# Mutating a minibinder against NATD1

The target is protein NATD1 from Tylenchina.

Target sequence: MASRTVEHNIKNLFFFIRLADKNQAILEYKKLPNQILELYHTEVPKEFGGKGIAKDLVKGAFRYCIDNNYKIYPTCSYVQKYSKDLATEEEKKIVVNDLK

Starting binder sequence: SLEKEIEKTIKEMIKEAKKLPPDISEHPTAIFGRHLDWFQEGNVKMTYNSFKKALKYLKKKYGKNNPKLKEIYKLGEKLLKLLKKAAQ

Predicted structure:
């Protein structure tokens, strides 16, 4: 089964998956001080919902952050849910819930 | 053309974002950059819907009456009208 490639636009601060008919699923972030990425907006087009696309996006963002020594401050509801319910132990270690 | 005017407006918004204080300029610059890219890729409806949310987000984050973003909000409201027309 073909896996969905998570791409990263580093200049414009978002992760994305290309979908049919020029659609994209997106995960937007803001850089904070001290090597923290605030993941604040996840969006999958309605016609592509329920297929694990948001989960794939967030896993890709976590992999990038782990590999590049960033921490994740989740302020979008889906990333918060992912960090609590789906995240691996490795992934949980990089979650920040308090910016102090 | 409508297309050229949209691109010009987004590019002007990017220029204004780069004038913001260094600690806040990168994020608005990235927001407007992604909308320029999406528009140039032909994703007009997605660009419009996403930009509506982005302008609302910026006003909430930085304040709708913040003098540092006054020109950005003016250009943003213009861009919304242009994108709405293009998305029809």

All structures and binding effects here are computed predictions, not measurements.

## S50L

Is the S50L variant a better binder than the starting design? Yes, it is predicted to bind better. Ser50, on the binder's third helix, has no stable contact, whereas leucine rests against the target's Ile26 and Glu43, probably burying more nonpolar surface. The binder's Arg34 also gains a hydrogen bond to the backbone of target Tyr29. S50L is carried forward.

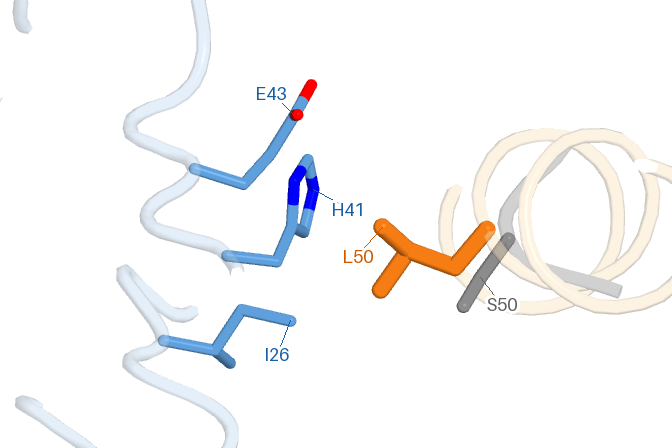
S50L near Ile26, His41 and Glu43, with the old side chain gray, the new one orange and target residues blue. Each close-up shows one of several predicted models, with close polar atoms joined by dashes; the text follows the consensus of the predictions, so the two can differ.

## M46I

Does M46I undermine the best design so far? Yes, predicted binding weakens. Met46 on helix 3 touches the target's Gln24, which the shorter, branched isoleucine apparently cannot reach. The bond from binder Arg34 to target Tyr29 also disappears, and methionine stays.

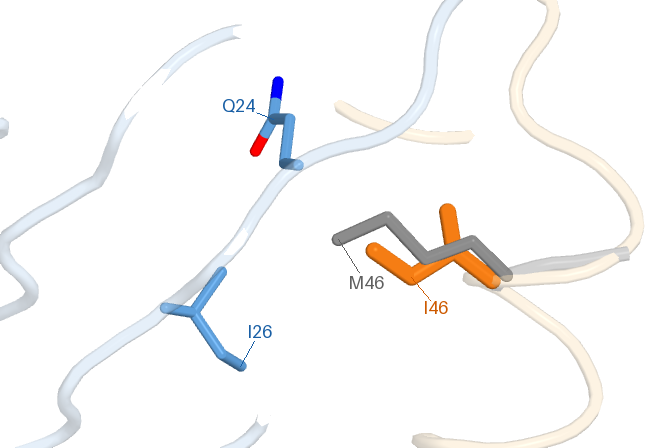
M46I beside target Gln24 and Ile26.

## D37E+E41D+K61Y

Is it true that D37E+E41D+K61Y binds more poorly? No, it is predicted to bind more strongly, and all three mutations are kept.

On helix 2, Glu37 preserves hydrogen bonds to target Asn9 and Asn12. Position 41 trades a salt bridge with target Arg18 and a hydrogen bond to Gln24 for a backbone hydrogen bond with Lys22. On helix 3, Tyr61 lies against target Lys30, replacing a like charge. Relieving that repulsion may help, though no variant isolates it.

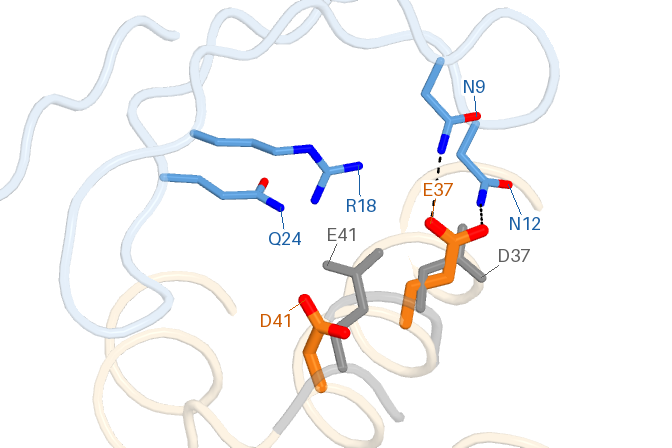
D37E and E41D with target Asn9, Asn12, Arg18 and Gln24.

## E26D+Y57L+Y61V

Could E26D+Y57L+Y61V cost the binder some grip? Yes, the modelled grip loosens, so the variant is dropped. Shortening Glu26 on helix 2 breaks its salt bridge with target Lys31. On helix 3, Leu57 still meets target Tyr40 but lacks the tyrosine's hydrogen bond to target Lys30, which Val61 only grazes. Any of these losses could contribute.

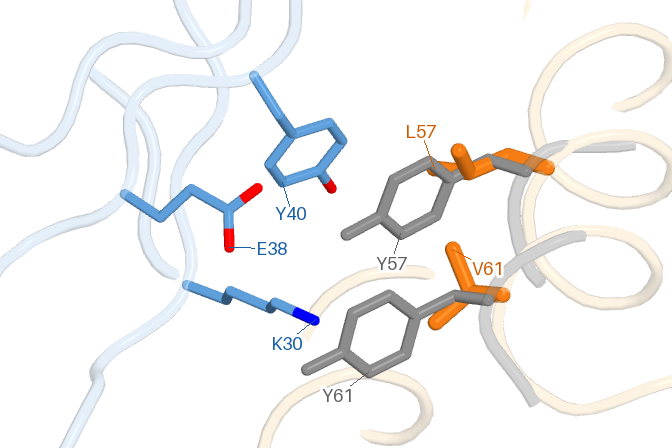
Y57L and Y61V near target Lys30, Glu38 and Tyr40.

## E26F+R34N+L50R

Is E26F+R34N+L50R likely to hurt the interaction? Yes, predicted binding is far worse, and the binder cannot be placed reliably.

In the best design so far, Arg34 on helix 2 forms a salt bridge with target Glu28 and hydrogen bonds to Tyr40 and the backbone of Asn12, Leu13 and Tyr29. Short, neutral asparagine is unlikely to reproduce that. However, the variant also gives up Glu26's charge and Leu50's nonpolar side chain, so the blame cannot be assigned.

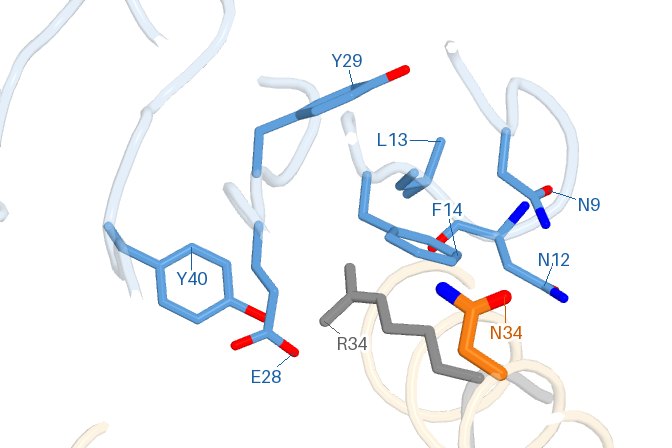
R34N laid onto the earlier design's pose, with target Asn12, Leu13, Glu28, Tyr29 and Tyr40.

## E37D+M46W+E71K

Does E37D+M46W+E71K make a better binder? No, it is predicted to bind worse. Trp46 spreads across target Gln24, Ile26, Glu43 and Pro45, but Asp37 loses target Asn9, and binder Arg34 loses its bond to target Tyr29. Position 71, on helix 4, has no lasting contact either way. Broader contact at one site does not guarantee an overall gain.

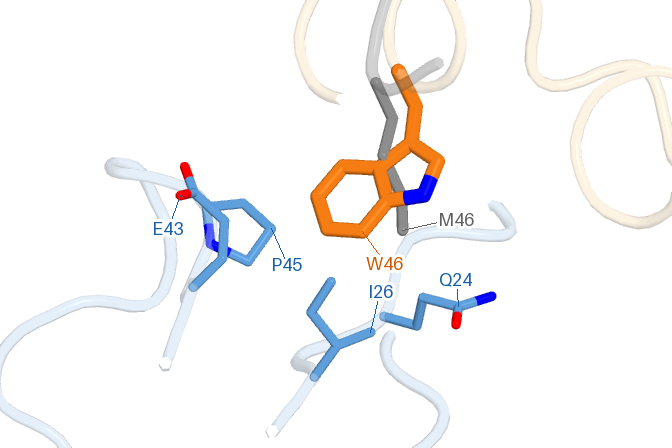
M46W with target Gln24, Ile26, Glu43 and Pro45.

## K15A

Does K15A undermine what the binder already does well? No, it keeps pace in the prediction. Neither residue at this helix 1 position steadily engages the target, which probably explains the tie. Lys15 stays.

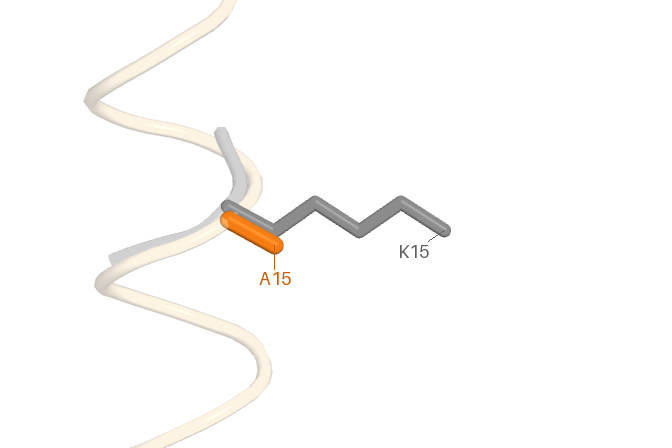
K15A, with no target residue close enough to draw.

## E37D+W38F+E77K

Would a colleague be right to expect poorer binding from E37D+W38F+E77K? Yes, the predicted loss is large. On helix 2, Trp38 lies against target Phe14 and Ile26 and donates a hydrogen bond to Gln24. Phenylalanine keeps the packing but has no donor. The bonds from binder positions 37 and 34 to target Asn9 and Tyr29 also go, while position 77 on helix 4 makes no stable contact.

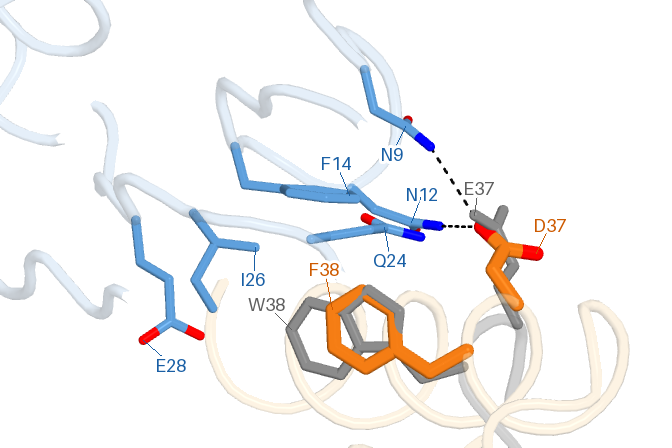
W38F and E37D with target Asn9, Asn12, Phe14, Gln24 and Ile26.

## P28A+V44A

Could P28A+V44A loosen the binder's grip? No, the predicted grip tightens, and both mutations are carried forward. Neither position steadily touches the target, so their contacts do not explain the gain.

Elsewhere, binder Asp23 gains a salt bridge with target Lys30, while binder Glu26 and His27 lose packing against target Leu13 and Tyr40, respectively. Removing proline may let helix 2 settle differently, but V44A on helix 3 could matter too.

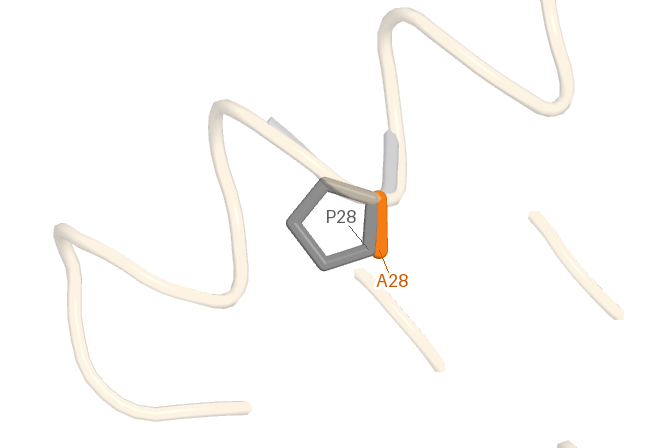
P28A, with no target residue near enough to show.

## A30S+R34K+K53M

Should we expect A30S+R34K+K53M to hurt the interaction? Yes, the computed damage is severe. Lys34 keeps the salt bridge to target Glu28 but loses arginine's hydrogen bonds to the target backbone and Tyr40, suggesting that charge alone is insufficient. Yet Met53 on helix 3 also forfeits a salt bridge with target Glu43, and Ser30 on helix 2 puts a polar group against target Asn12 and Leu13.

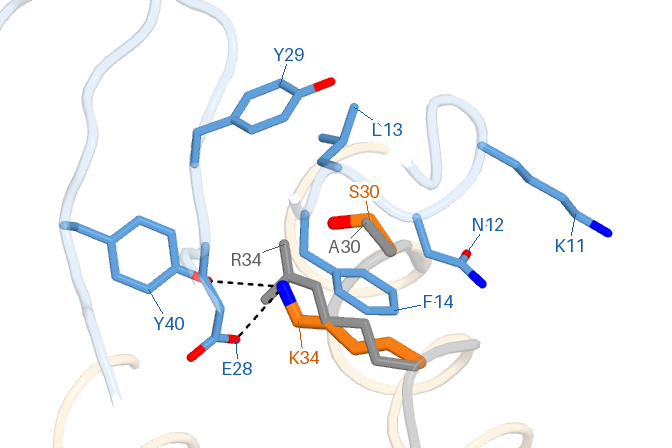
R34K and A30S with target Asn12, Leu13, Glu28 and Tyr40.

## D23G+D41E+Y57E

Is D23G+D41E+Y57E better than the best design so far? No, it is predicted to bind worse. Glu41 regains a hydrogen bond to target Gln24, but Gly23 on helix 2 gives up the salt bridge to target Lys30, and Glu57 only brushes target Tyr40. The lost charge pairing and aromatic packing plausibly outweigh the gain.

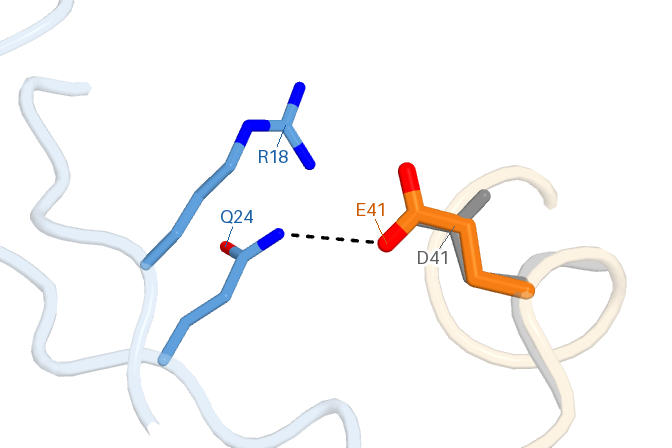
D41E beside target Arg18 and Gln24.

## R34E

Does R34E undermine the interface? Yes, predicted binding falls sharply, leaving no dependable arrangement of the complex. Glutamate would face target Glu28 with a like charge and could not donate arginine's hydrogen bonds. This single mutation shows that Arg34 matters in its own right.

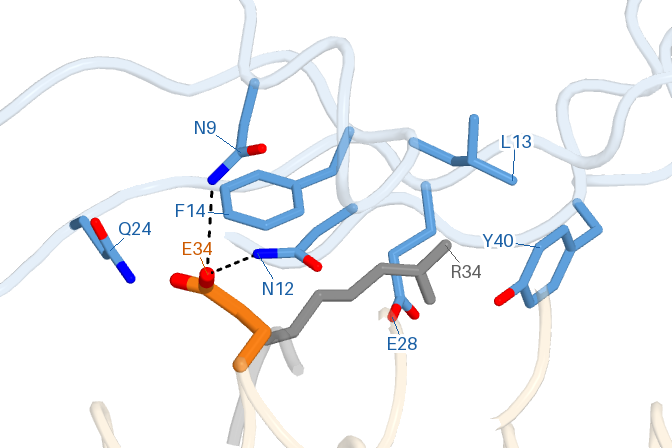
R34E with target Asn12, Leu13, Phe14, Glu28 and Tyr40.

## R34Y

Is it true that R34Y binds more poorly than the best design so far? Yes, far more poorly in the prediction, and its placement is too uncertain to read contacts. A ring might suit target Phe14, but tyrosine cannot supply the salt bridge to Glu28 or arginine's spread of hydrogen bonds.

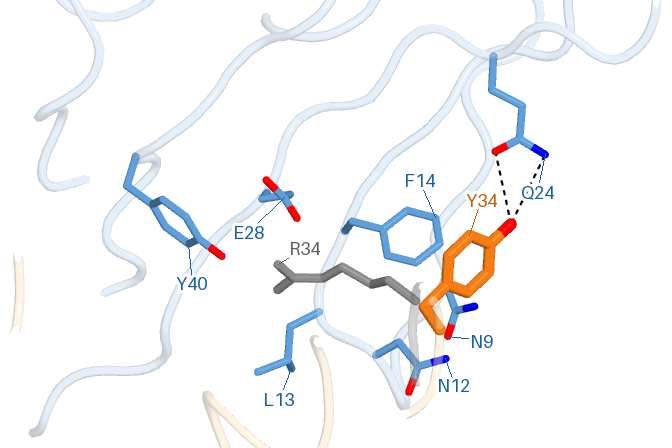
R34Y among target Asn12, Leu13, Phe14, Glu28 and Tyr40.

## E26Q+L50I

Might E26Q+L50I cost some grip? Yes, the modelled hold weakens. Neutral Gln26 touches target Leu13 and Lys31 without forming the salt bridge. Ile50, branched closer to the backbone than leucine, keeps target Ile26 but loses Glu43. Either change could be responsible.

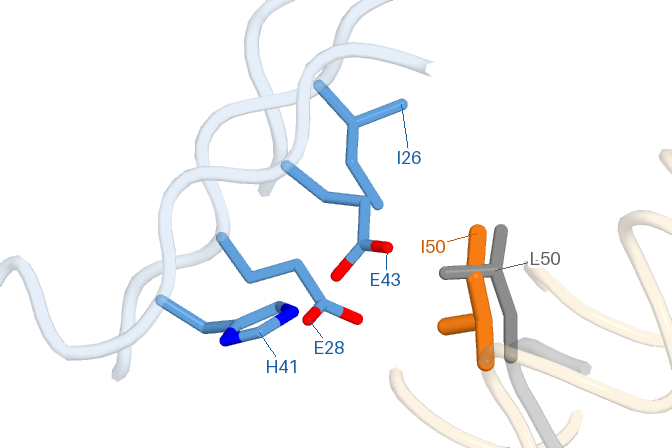
L50I near target Ile26, Glu28, His41 and Glu43.

## A30L

Is A30L likely to harm the interaction? Yes, the predicted harm is large. Leucine touches target Asn12 and Leu13 as alanine does, but the binder's Asp23, Glu26 and His27 lose their polar links to target Lys30, Lys31 and Tyr40, respectively. The extra bulk probably pushes this end of helix 2 out of position.

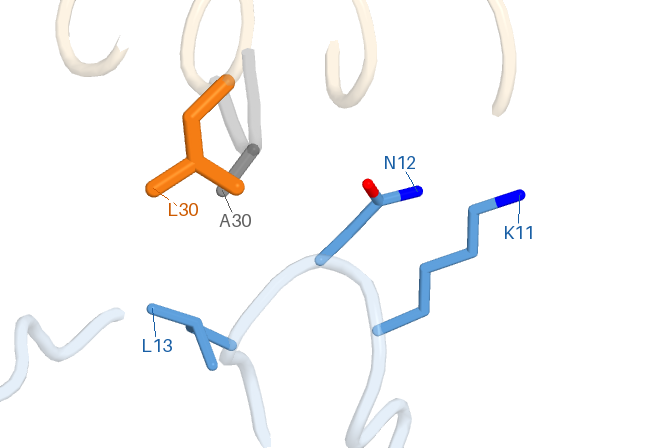
A30L beside target Lys11, Asn12 and Leu13.

## E26D+E37D

Does E26D+E37D give a better binder? No, computed binding is worse. Both side chains keep their charge but shorten by one carbon. Asp26 loses the salt bridge with target Lys31, and Asp37 holds target Asn12 but not Asn9. Reach seems to matter, although Asp37 does bond to Asn9 in an earlier design.

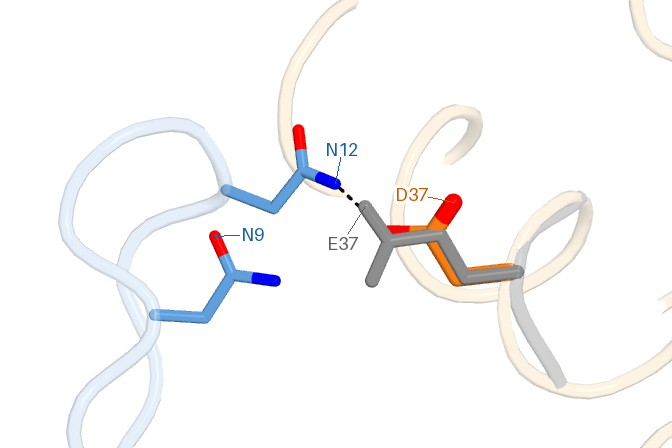
E37D with target Asn9 and Asn12.

## W38F

Does W38F alone undermine the best design so far? Yes, predicted binding drops steeply. Phenylalanine contacts target Phe14, Gln24 and Ile26, but the hydrogen bond to Gln24 is gone, as is binder Arg34's bond to target Tyr29. Tryptophan's ring NH and larger surface may both support this patch.

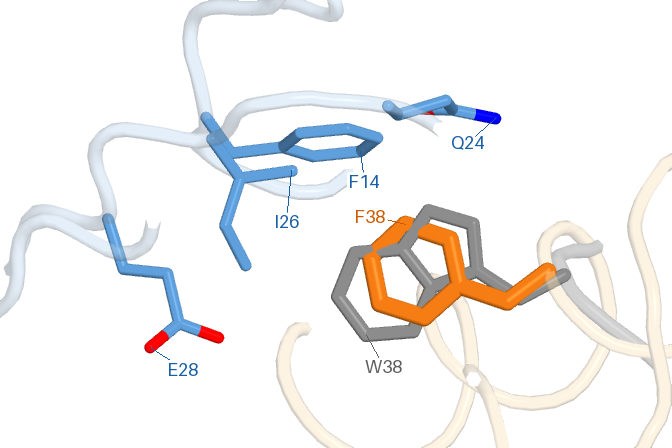
W38F with target Phe14, Gln24, Ile26 and Glu28.

## T29N+R34F

Is a colleague right to suspect that T29N+R34F binds more poorly? Yes, it is predicted to be far worse, with no trustworthy bound structure. Thr29 on helix 2 only skims target Asn12, so losing Arg34's polar network is the likelier cause, in line with the other replacements there.

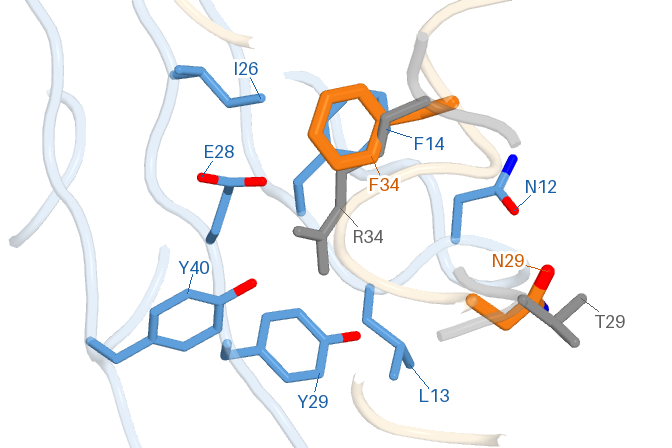
R34F and T29N with target Asn12, Phe14, Glu28 and Tyr40.

## The final design

The best design overall carries P28A+D37E+E41D+V44A+S50L+K61Y and is predicted to bind far better than the start, with a confidently modelled interface.

Final sequence: SLEKEIEKTIKEMIKEAKKLPPDISEHATAIFGRHLEWFQDGNAKMTYNLFKKALKYLKKYYGKNNPKLKEIYKLGEKLLKLLKKAAQ

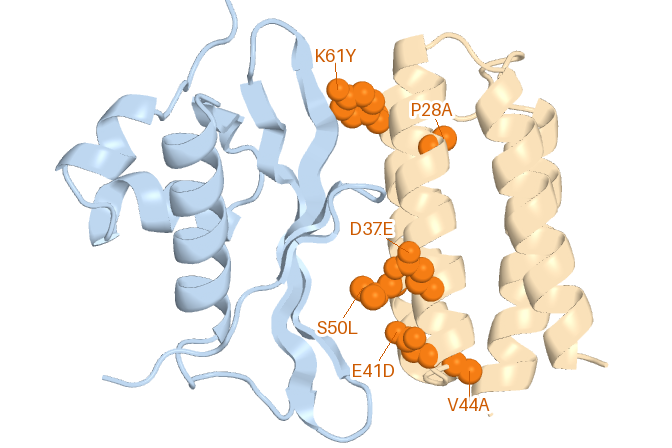
The final complex, with the target pale blue, the binder pale orange and mutated side chains as orange spheres.

## What NATD1 wants from a binder

The predictions favor an interface built around the binder's second helix. Arginine at 34 pairs with target Glu28 and donates hydrogen bonds to the target backbone, while tryptophan at 38 covers Phe14 and Ile26 and bonds to Gln24. Position 30 does best as a small alanine. Around this core, the favored design has Asp23 and Glu26 opposite target Lys30 and Lys31, and Glu37 reaching target Asn9 and Asn12.

On helix 3, the predictions favor methionine at 46 beside target Gln24 and leucine at 50 against target Ile26 and Glu43. Lysine at 53 and tyrosines at 57 and 61 meet target Glu43, Tyr40 and Lys30, though their support comes only from combined mutations.

The changes to avoid are replacing Arg34, shrinking Trp38, adding bulk at 30, and shortening the glutamates at 26 and 37 together. Even conservative swaps can weaken predicted binding when they sacrifice reach or a hydrogen bond donor.